# Reading a nanobody interface on a Chloroflexota 3D domain-containing protein

The nanobody covers a patch made mostly of loops on its target, a 3D domain-containing protein from Chloroflexota. Leucine and isoleucine side chains lie there among small residues such as glycine, alanine and threonine.

Target sequence: MGYGTRVVVRQLQTGSGVVEYWRVFRMLATSYSASTAGVSPGASYYGRTATGIPMRDGIVAVDPRVISLGTNVYVPGYGLGLAADTGSAIKGKRIDLGYSDEHLRLWYSWVDVYLLTPVPDQINYLGP

Starting nanobody: EVQLVESGGGLVQAGGSLRLSCVASGITVSTGVFAWYRQPPGNERDWVATIINGFTAYADSVKGRFTVSRDNAKNTLYLQMNSLEPEDTATYYCWDYYYDIWGQGTLVTVSS

Predicted complex (target, then binder):
């Protein structure tokens, strides 16, 4: 009787090409931008993410216990994302889809979040 | 007991190069989220670069001139700074996201 924790890499066709993923989560998605964070546009930390990378389209906020920072993701309807931010309300199966102020689109729905390769050296979240 | 210690700062002429080191203890640099910031004299700390595992990102003002790297055997982060300009004069700090700790900083002065 064998038991393994091997990760199976699969392919997904998207409108911009094929991506390779190793996991899919069902997550509640919202959206945000620098202007919705409650920080004055003149403040020195305006538009900063938790990792220091400036806010832009494609930055997503995650719970690092569920999705490791540095993970590339694909979210149908949003596109490619980088897990490079966090938030006090972004815990568990919740993701906040980042935008520049001028591109902000409202999200409030359950979405599929595809975790793209490379597979992280350490997989922190083992639940469904 | 987690510490970050920067070194390698000094005086350099414009156009020159300098490599900063950030030696970590109590944490490993092989994974995780680390960043370099700089504080020009009389100004606030500015983001310079972030390294997240194999991903790196840079401020526009340093792209193509600065490179972040790590040496896992020495538990050290590096900031390679090329084509230095007087505007790069600052105290440079390394930062760890998970413990939210900073080093004491290392001063870089770029003379024209």
């Amino acid at each position: 009787m064998g038991y393994g924790t091997r990760v199976v890499v699969r392919q997904l066709q998207t409108g911009s090409g094929v991506v390779e993923y190793w996991r899919v989560f069902r997550m509640l998605a919202t959206s945000y931008s620098a202007s919705t964070a409650g920080v004055s546009p003149g403040a020195s930390y305006y538009g900063r993410t938790a990792t220091g990378i400036p806010m832009r389209d494609g930055i997503v906020a995650v719970d690092p216990r569920v999705i490791s920072l540095g993970t590339n993701v694909y979210v149908p309807g949003y596109g490619l994302g980088l897990a490079a931010d966090t938030g006090s309300a972004i815990k568990g199966k919740r993701i906040d889809l980042g935008y520049s102020d001028e591109h902000l689109r409202l999200w409030y729905s359950w979405v599929d979040v595809y975790l793209l390769t490379p597979v992280p050296d350490q997989i922190n979240y083992l639940g469904p | 007991e987690v510490q970050l210690v920067e070194s390698g700062g000094g005086l350099v002429q414009a156009g020159g190069s300098l490599r900063l080191s950030c030696v970590a203890s109590g944490i490993t640099v092989s994974t995780g989220v680390f960043a370099w910031y700089r504080q020009p004299p009389g100004n606030e700390r500015d983001w310079v670069a972030t390294i997240i595992n194999g991903f790196t990102a840079y401020a526009d003002s340093v792209k193509g001139r600065f490179t972040v790297s790590r040496d896992n055997a020495k538990n050290t982060l590096y900031l390679q700074m090329n084509s230095l300009e007087p505007e790069d004069t600052a105290t440079y700090y390394c930062w760890d996201y998970y413990y939210d700790i900073w080093g004491q900083g290392t001063l870089v002065t770029v003379s024209s």

Nothing here is measured in a laboratory: structures and effects on binding are all computed. Numbering runs sequentially along each chain and follows no antibody scheme. Every edit is made to the binder's best version so far, called the reference.

## Trial 1

What happens with p.Ala57Glu in CDR2 and p.Tyr97Phe in CDR3?

Result: The pair ranks better and becomes the reference. Glu57 keeps alanine's contact with target Ile53 and adds a salt bridge to target Arg56. Phe97, like tyrosine, rests against target Ala50 and Leu69. The charge pair is a plausible cause, though neither edit is tested alone.

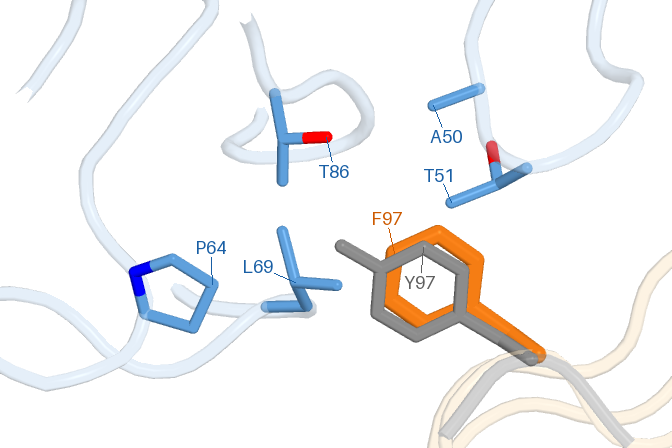
The p.Tyr97Phe edit, old side chain gray and new orange, with target residues including Ala50 and Leu69 in blue. Dashes in these pictures mark polar contacts in a single prediction; the text counts only contacts that most of the models share.

## Trial 2

How do p.Asn53Ala and p.Glu57Leu, both in CDR2, fare?

Result: They rank far worse. No reliable binding arrangement emerges. Leucine cannot form the salt bridge to target Arg56, but losing binder Asn53, which grazes target Leu69 and Gly70, may also matter.

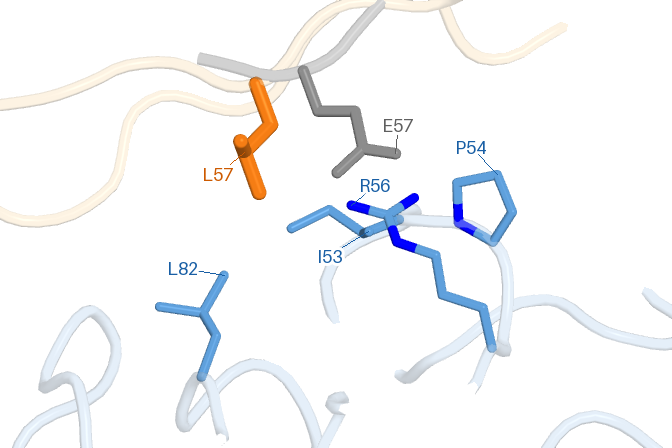
The p.Glu57Leu edit beside target Ile53 and Arg56.

## Trial 3

What follows from p.Ile52Val in CDR2 with p.Phe97Leu?

Result: Binding is predicted to be greatly impaired. Val52 loses target Thr51 and Ala84, Leu97 loses target Leu69, and binder Trp95 leaves target Thr51. The smaller side chains probably underfill the interface.

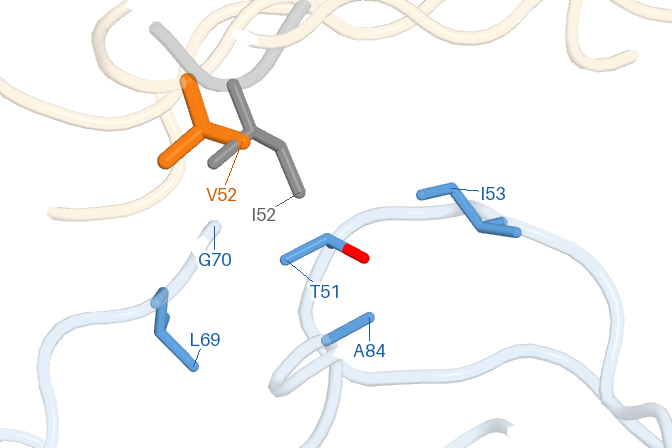
The p.Ile52Val edit among target Thr51, Leu69, Gly70 and Ala84.

## Trial 4

And p.Phe97Asn alone?

Result: It ranks far worse. The binder cannot be placed with confidence, suggesting that a small amide is no substitute for a ring covering the nonpolar target residues Ala50 and Leu69.

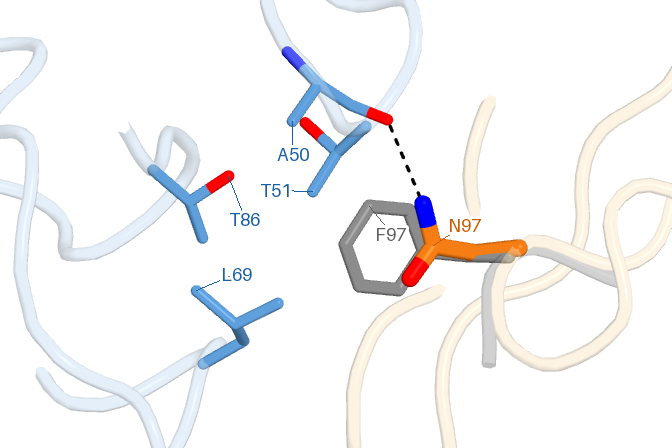
The p.Phe97Asn edit near target Ala50 and Leu69.

## Trial 5

What do p.Glu57Tyr and, in CDR3, p.Trp95Ile do?

Result: The design ranks worse. Tyr57 keeps target Ile53 but has no salt bridge, and Ile95 lacks tryptophan's contact with target Thr51. The binder shifts, and new hydrogen bonds to target Gly70 and Asn124 apparently fail to compensate.

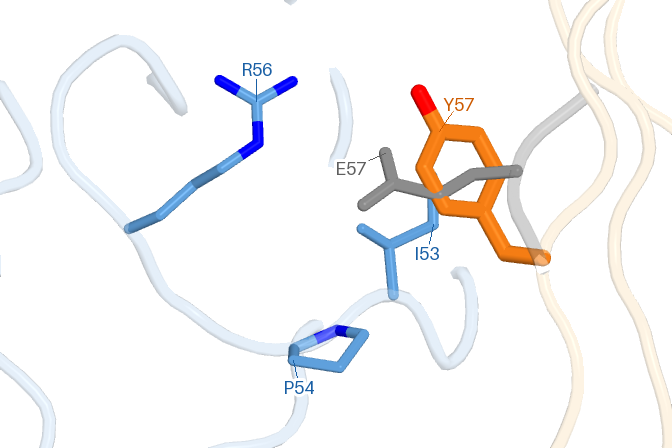
The p.Glu57Tyr edit with target Ile53, Pro54 and Arg56.

## Trial 6

Does moving a side-chain branch, with p.Ile52Leu, matter?

Result: The ranking is about the same. Leu52 gives up target Leu69 and picks up target Ile53 and Leu82, seemingly an even hydrophobic trade. The reference keeps Ile52.

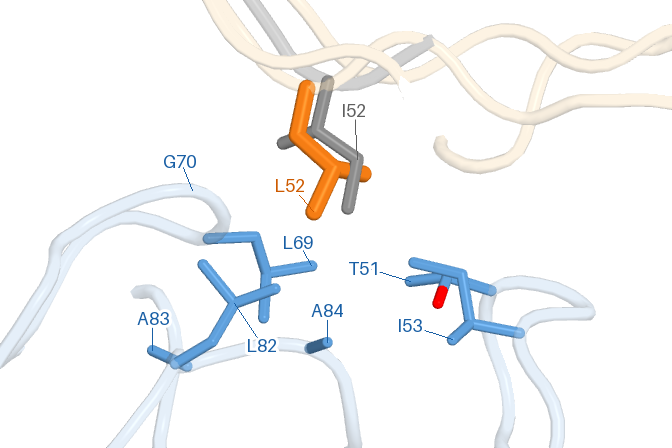
The p.Ile52Leu edit among target Ile53, Leu69 and Leu82.

## Trial 7

What about p.Thr50Asn with p.Ile52Val, both in CDR2?

Result: This variant ranks far worse. It yields no dependable complex. In the reference, Thr50 hydrogen-bonds to the backbone of target Thr51, and both edited residues press against that threonine, so either change could disturb the fit.

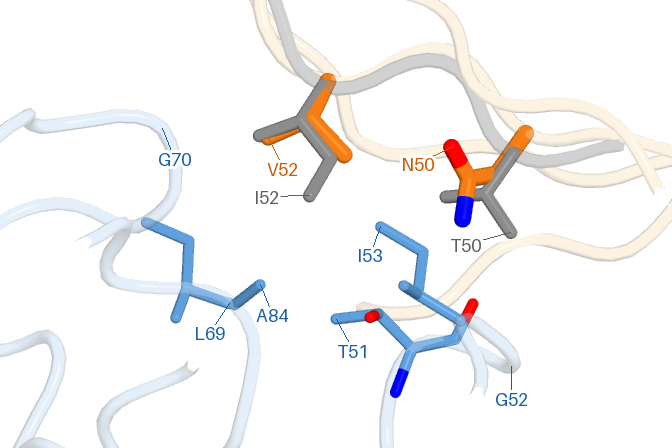
The p.Thr50Asn and p.Ile52Val edits, overlaid on the reference pose, near target Thr51 and Ile53.

## Trial 8

What does adding a hydroxyl in CDR2, with p.Phe55Tyr, do?

Result: It is predicted to improve binding and is carried forward. The ring stays against target Leu82 and exchanges contact with target Ile53 for a hydrogen bond to target Arg56. That polar partnership probably explains the gain.

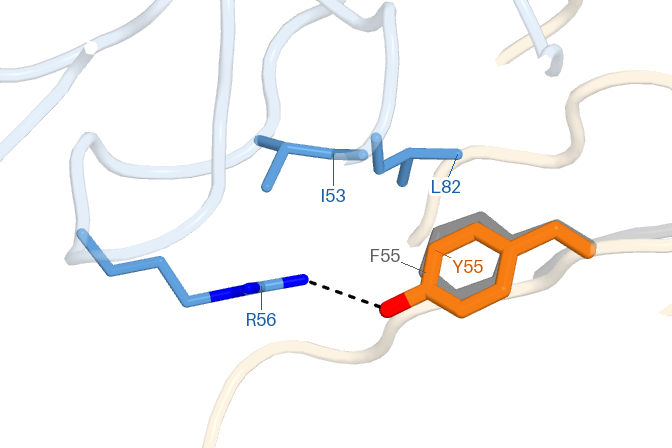
The p.Phe55Tyr edit with target Ile53, Arg56 and Leu82.

## Trial 9

Where do p.Val33Ala in CDR1 and p.Phe97Ile lead?

Result: They rank far worse. Ala33 no longer reaches target Thr51 or Leu69, while Ile97 meets target Thr51 instead of Ala50 and Leu69. Binder Tyr98 settles against target Leu69, apparently without replacing the lost packing.

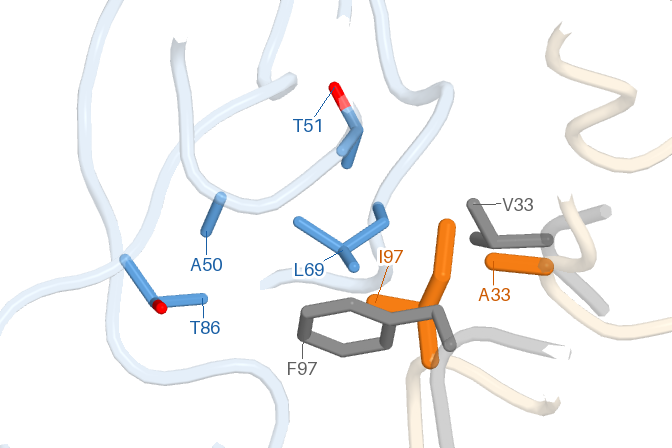
The p.Val33Ala and p.Phe97Ile edits near target Ala50, Thr51 and Leu69.

## Trial 10

How does the interface respond to p.Thr50Tyr?

Result: A large impairment of binding is predicted. The binder has no convincing placement. Threonine fits against target Thr51 and Ile53, where a bulky ring probably finds too little room and cannot reproduce the hydrogen bond to the backbone.

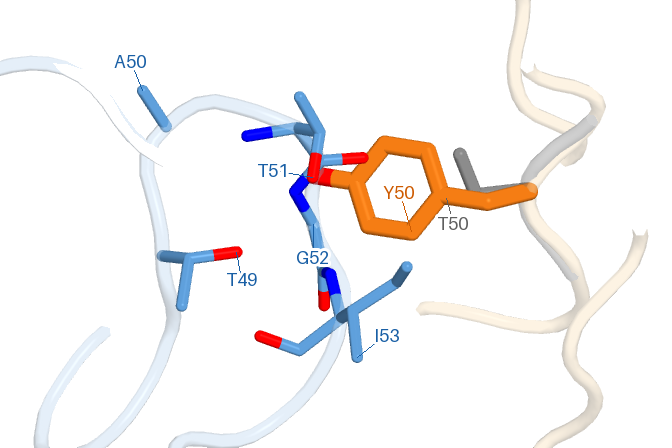
The p.Thr50Tyr edit, overlaid on the reference pose, beside target Thr51, Gly52 and Ile53.

## Trial 11

What if p.Tyr55Lys introduces a positive charge?

Result: The design ranks worse. Lys55 loses the hydrogen bond to target Arg56 and only brushes target Asn72 and Leu82. Repulsion from the arginine may contribute.

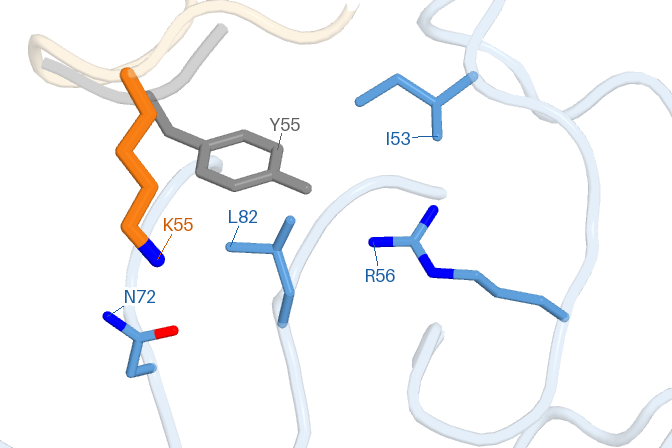
The p.Tyr55Lys edit near target Arg56, Asn72 and Leu82.

## Trial 12

How does p.Ile52Val combine with p.Tyr55Phe?

Result: The combination ranks far worse. Phe55 cannot hydrogen-bond to target Arg56, and Val52 again loses target Thr51 and Ala84. The drop exceeds what undoing trial 8 would suggest, implicating the shorter valine.

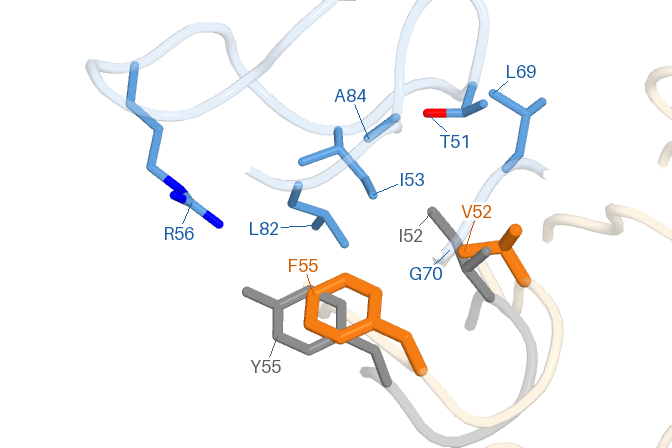
The p.Ile52Val and p.Tyr55Phe edits with target Thr51, Arg56 and Ala84.

## Trial 13

What comes of p.Val33Leu with p.Tyr98Gly in CDR3?

Result: Together they are predicted to impair binding severely. Leu33 retains target Thr51 and Leu69, and Gly98 gives up only glancing contacts. Elsewhere, binder Ile52, Asn53 and Trp95 lose interactions with target Ala84, Leu69 and Thr51, respectively. Extra bulk or a more flexible CDR3 may unsettle these neighbors.

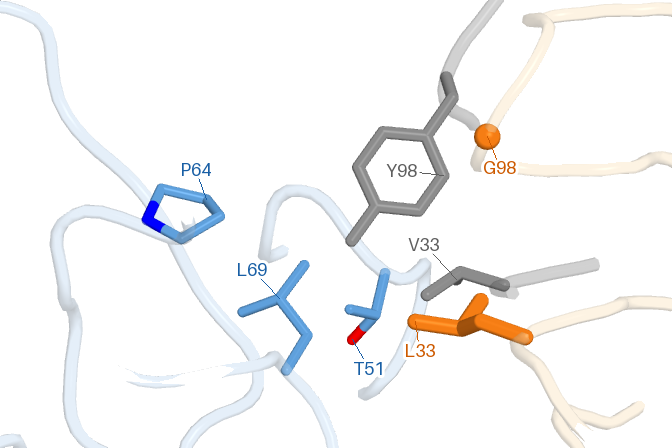
The p.Val33Leu and p.Tyr98Gly edits near target Thr51, Pro64 and Leu69.

## Trial 14

What should we expect from p.Ile52Leu with p.Tyr55Pro?

Result: The pair ranks better, and both edits enter the reference. Pro55 gives up target Arg56 and Leu82 to sit against target Gly70. Leu52 trades target Ala84 for Ile53 and Leu82, and binder Glu57 also reaches target Leu82. Binder Asn53 gains a hydrogen bond between its backbone and that of target Leu69. Since Leu52 alone makes little difference in trial 6, proline may be shaping the loop, perhaps with leucine's help.

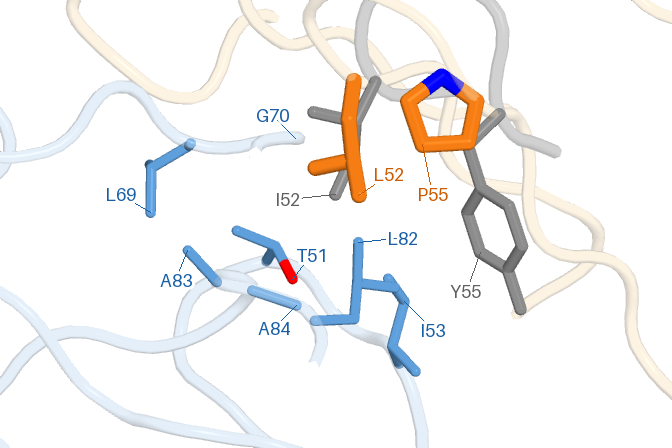
The p.Ile52Leu and p.Tyr55Pro edits among target Ile53, Leu69, Gly70 and Leu82.

## Trial 15

How about p.Thr50Lys with p.Asn53Leu?

Result: They rank far worse. No trustworthy pose is found. Lysine may be too long for threonine's site, and leucine's side chain cannot hydrogen-bond where binder Asn53 engages target Ser68 and Leu69.

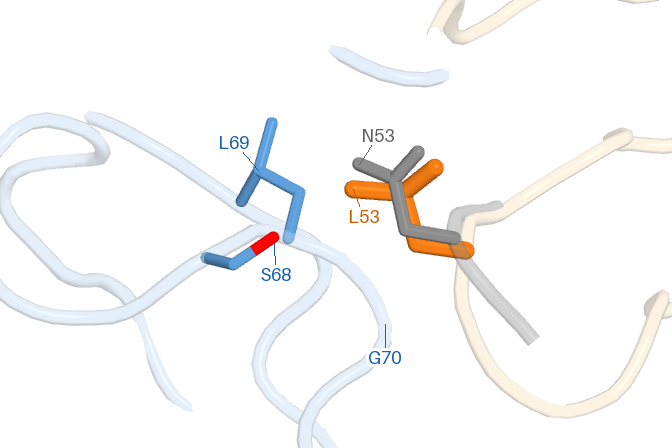
The p.Asn53Leu edit, overlaid on the reference pose, beside target Ser68, Leu69 and Gly70.

## Trial 16

What is the effect of p.Val33Leu with p.Glu57Asn?

Result: Predicted binding is sharply impaired. The complex is too uncertain to read contacts from. Neutral Asn57 cannot form a salt bridge with target Arg56, and Leu33 may crowd its neighbors, but their effects cannot be separated.

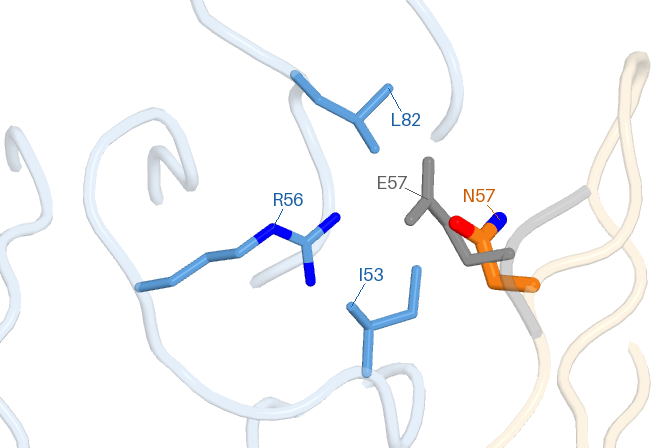
The p.Glu57Asn edit with target Ile53, Arg56 and Leu82.

## Trial 17

Where do p.Asn53His and p.Tyr98Met leave the design?

Result: It ranks roughly level, and the reference stands. Binder His53 keeps the main-chain hydrogen bond with target Leu69 and leans on that residue, perhaps offsetting the lost bond to target Ser68. Met98 makes no lasting contact, where tyrosine makes little anyway.

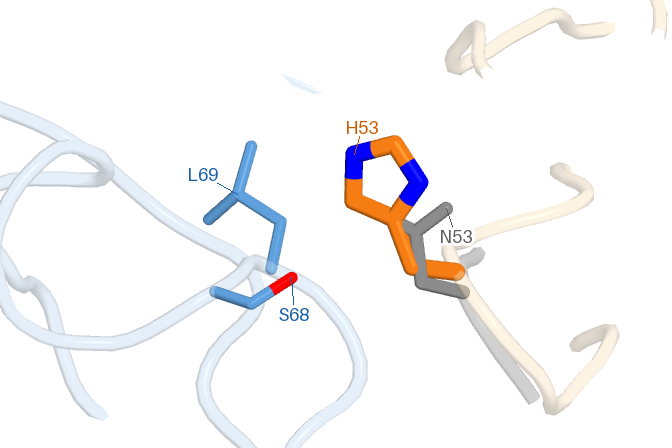
The p.Asn53His edit beside target Ser68 and Leu69.

## Trial 18

What happens with p.Pro55Thr and p.Glu57Gln?

Result: The variant ranks far worse. Gln57 preserves packing against target Ile53 and Leu82 but loses the salt bridge. Thr55 only skims target Gly70, while target Leu69 loses its contact with binder Leu52 and its main-chain bond with binder Asn53. Lost charge and a looser loop may both contribute.

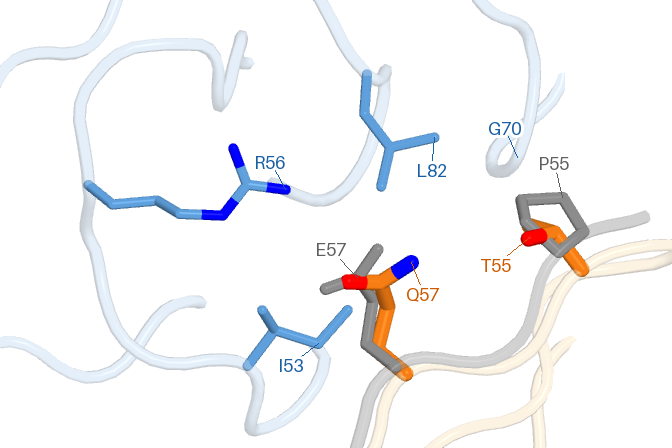
The p.Pro55Thr and p.Glu57Gln edits near target Ile53, Arg56, Gly70 and Leu82.

## What this target wants

The best design comes from trial 14 and ranks far better than the start, with a confidently predicted interface. Relative to the start, it carries p.Ile52Leu, p.Phe55Pro, p.Ala57Glu and p.Tyr97Phe.

Final nanobody: EVQLVESGGGLVQAGGSLRLSCVASGITVSTGVFAWYRQPPGNERDWVATILNGPTEYADSVKGRFTVSRDNAKNTLYLQMNSLEPEDTATYYCWDFYYDIWGQGTLVTVSS

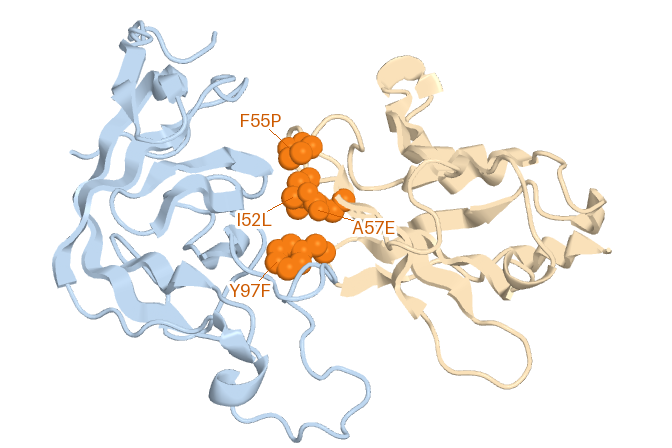
The final complex, target pale blue and binder pale orange, with side chains that differ from the start as orange spheres.

The predictions favor a close hydrophobic fit over target Thr51, Ile53 and Leu69. The binder supplies it with Val33, framework Trp47, leucine or isoleucine at 52, Trp95 and an aromatic ring at 97, although Trp47 is never varied and positions 33 and 95 change only alongside others.

Around that core, they favor a compact Thr50 bonding to the target backbone, Glu57 pairing with target Arg56, and asparagine or histidine at binder position 53. At 55, tyrosine ranks above phenylalanine, and proline together with Leu52 ranks higher still.

They argue against a bulky residue at binder position 50, valine at 52, lysine at 55 and asparagine at 97. Removing the charge at 57 or putting an aliphatic side chain at 97 also looks unfavorable, though that evidence comes only from paired edits.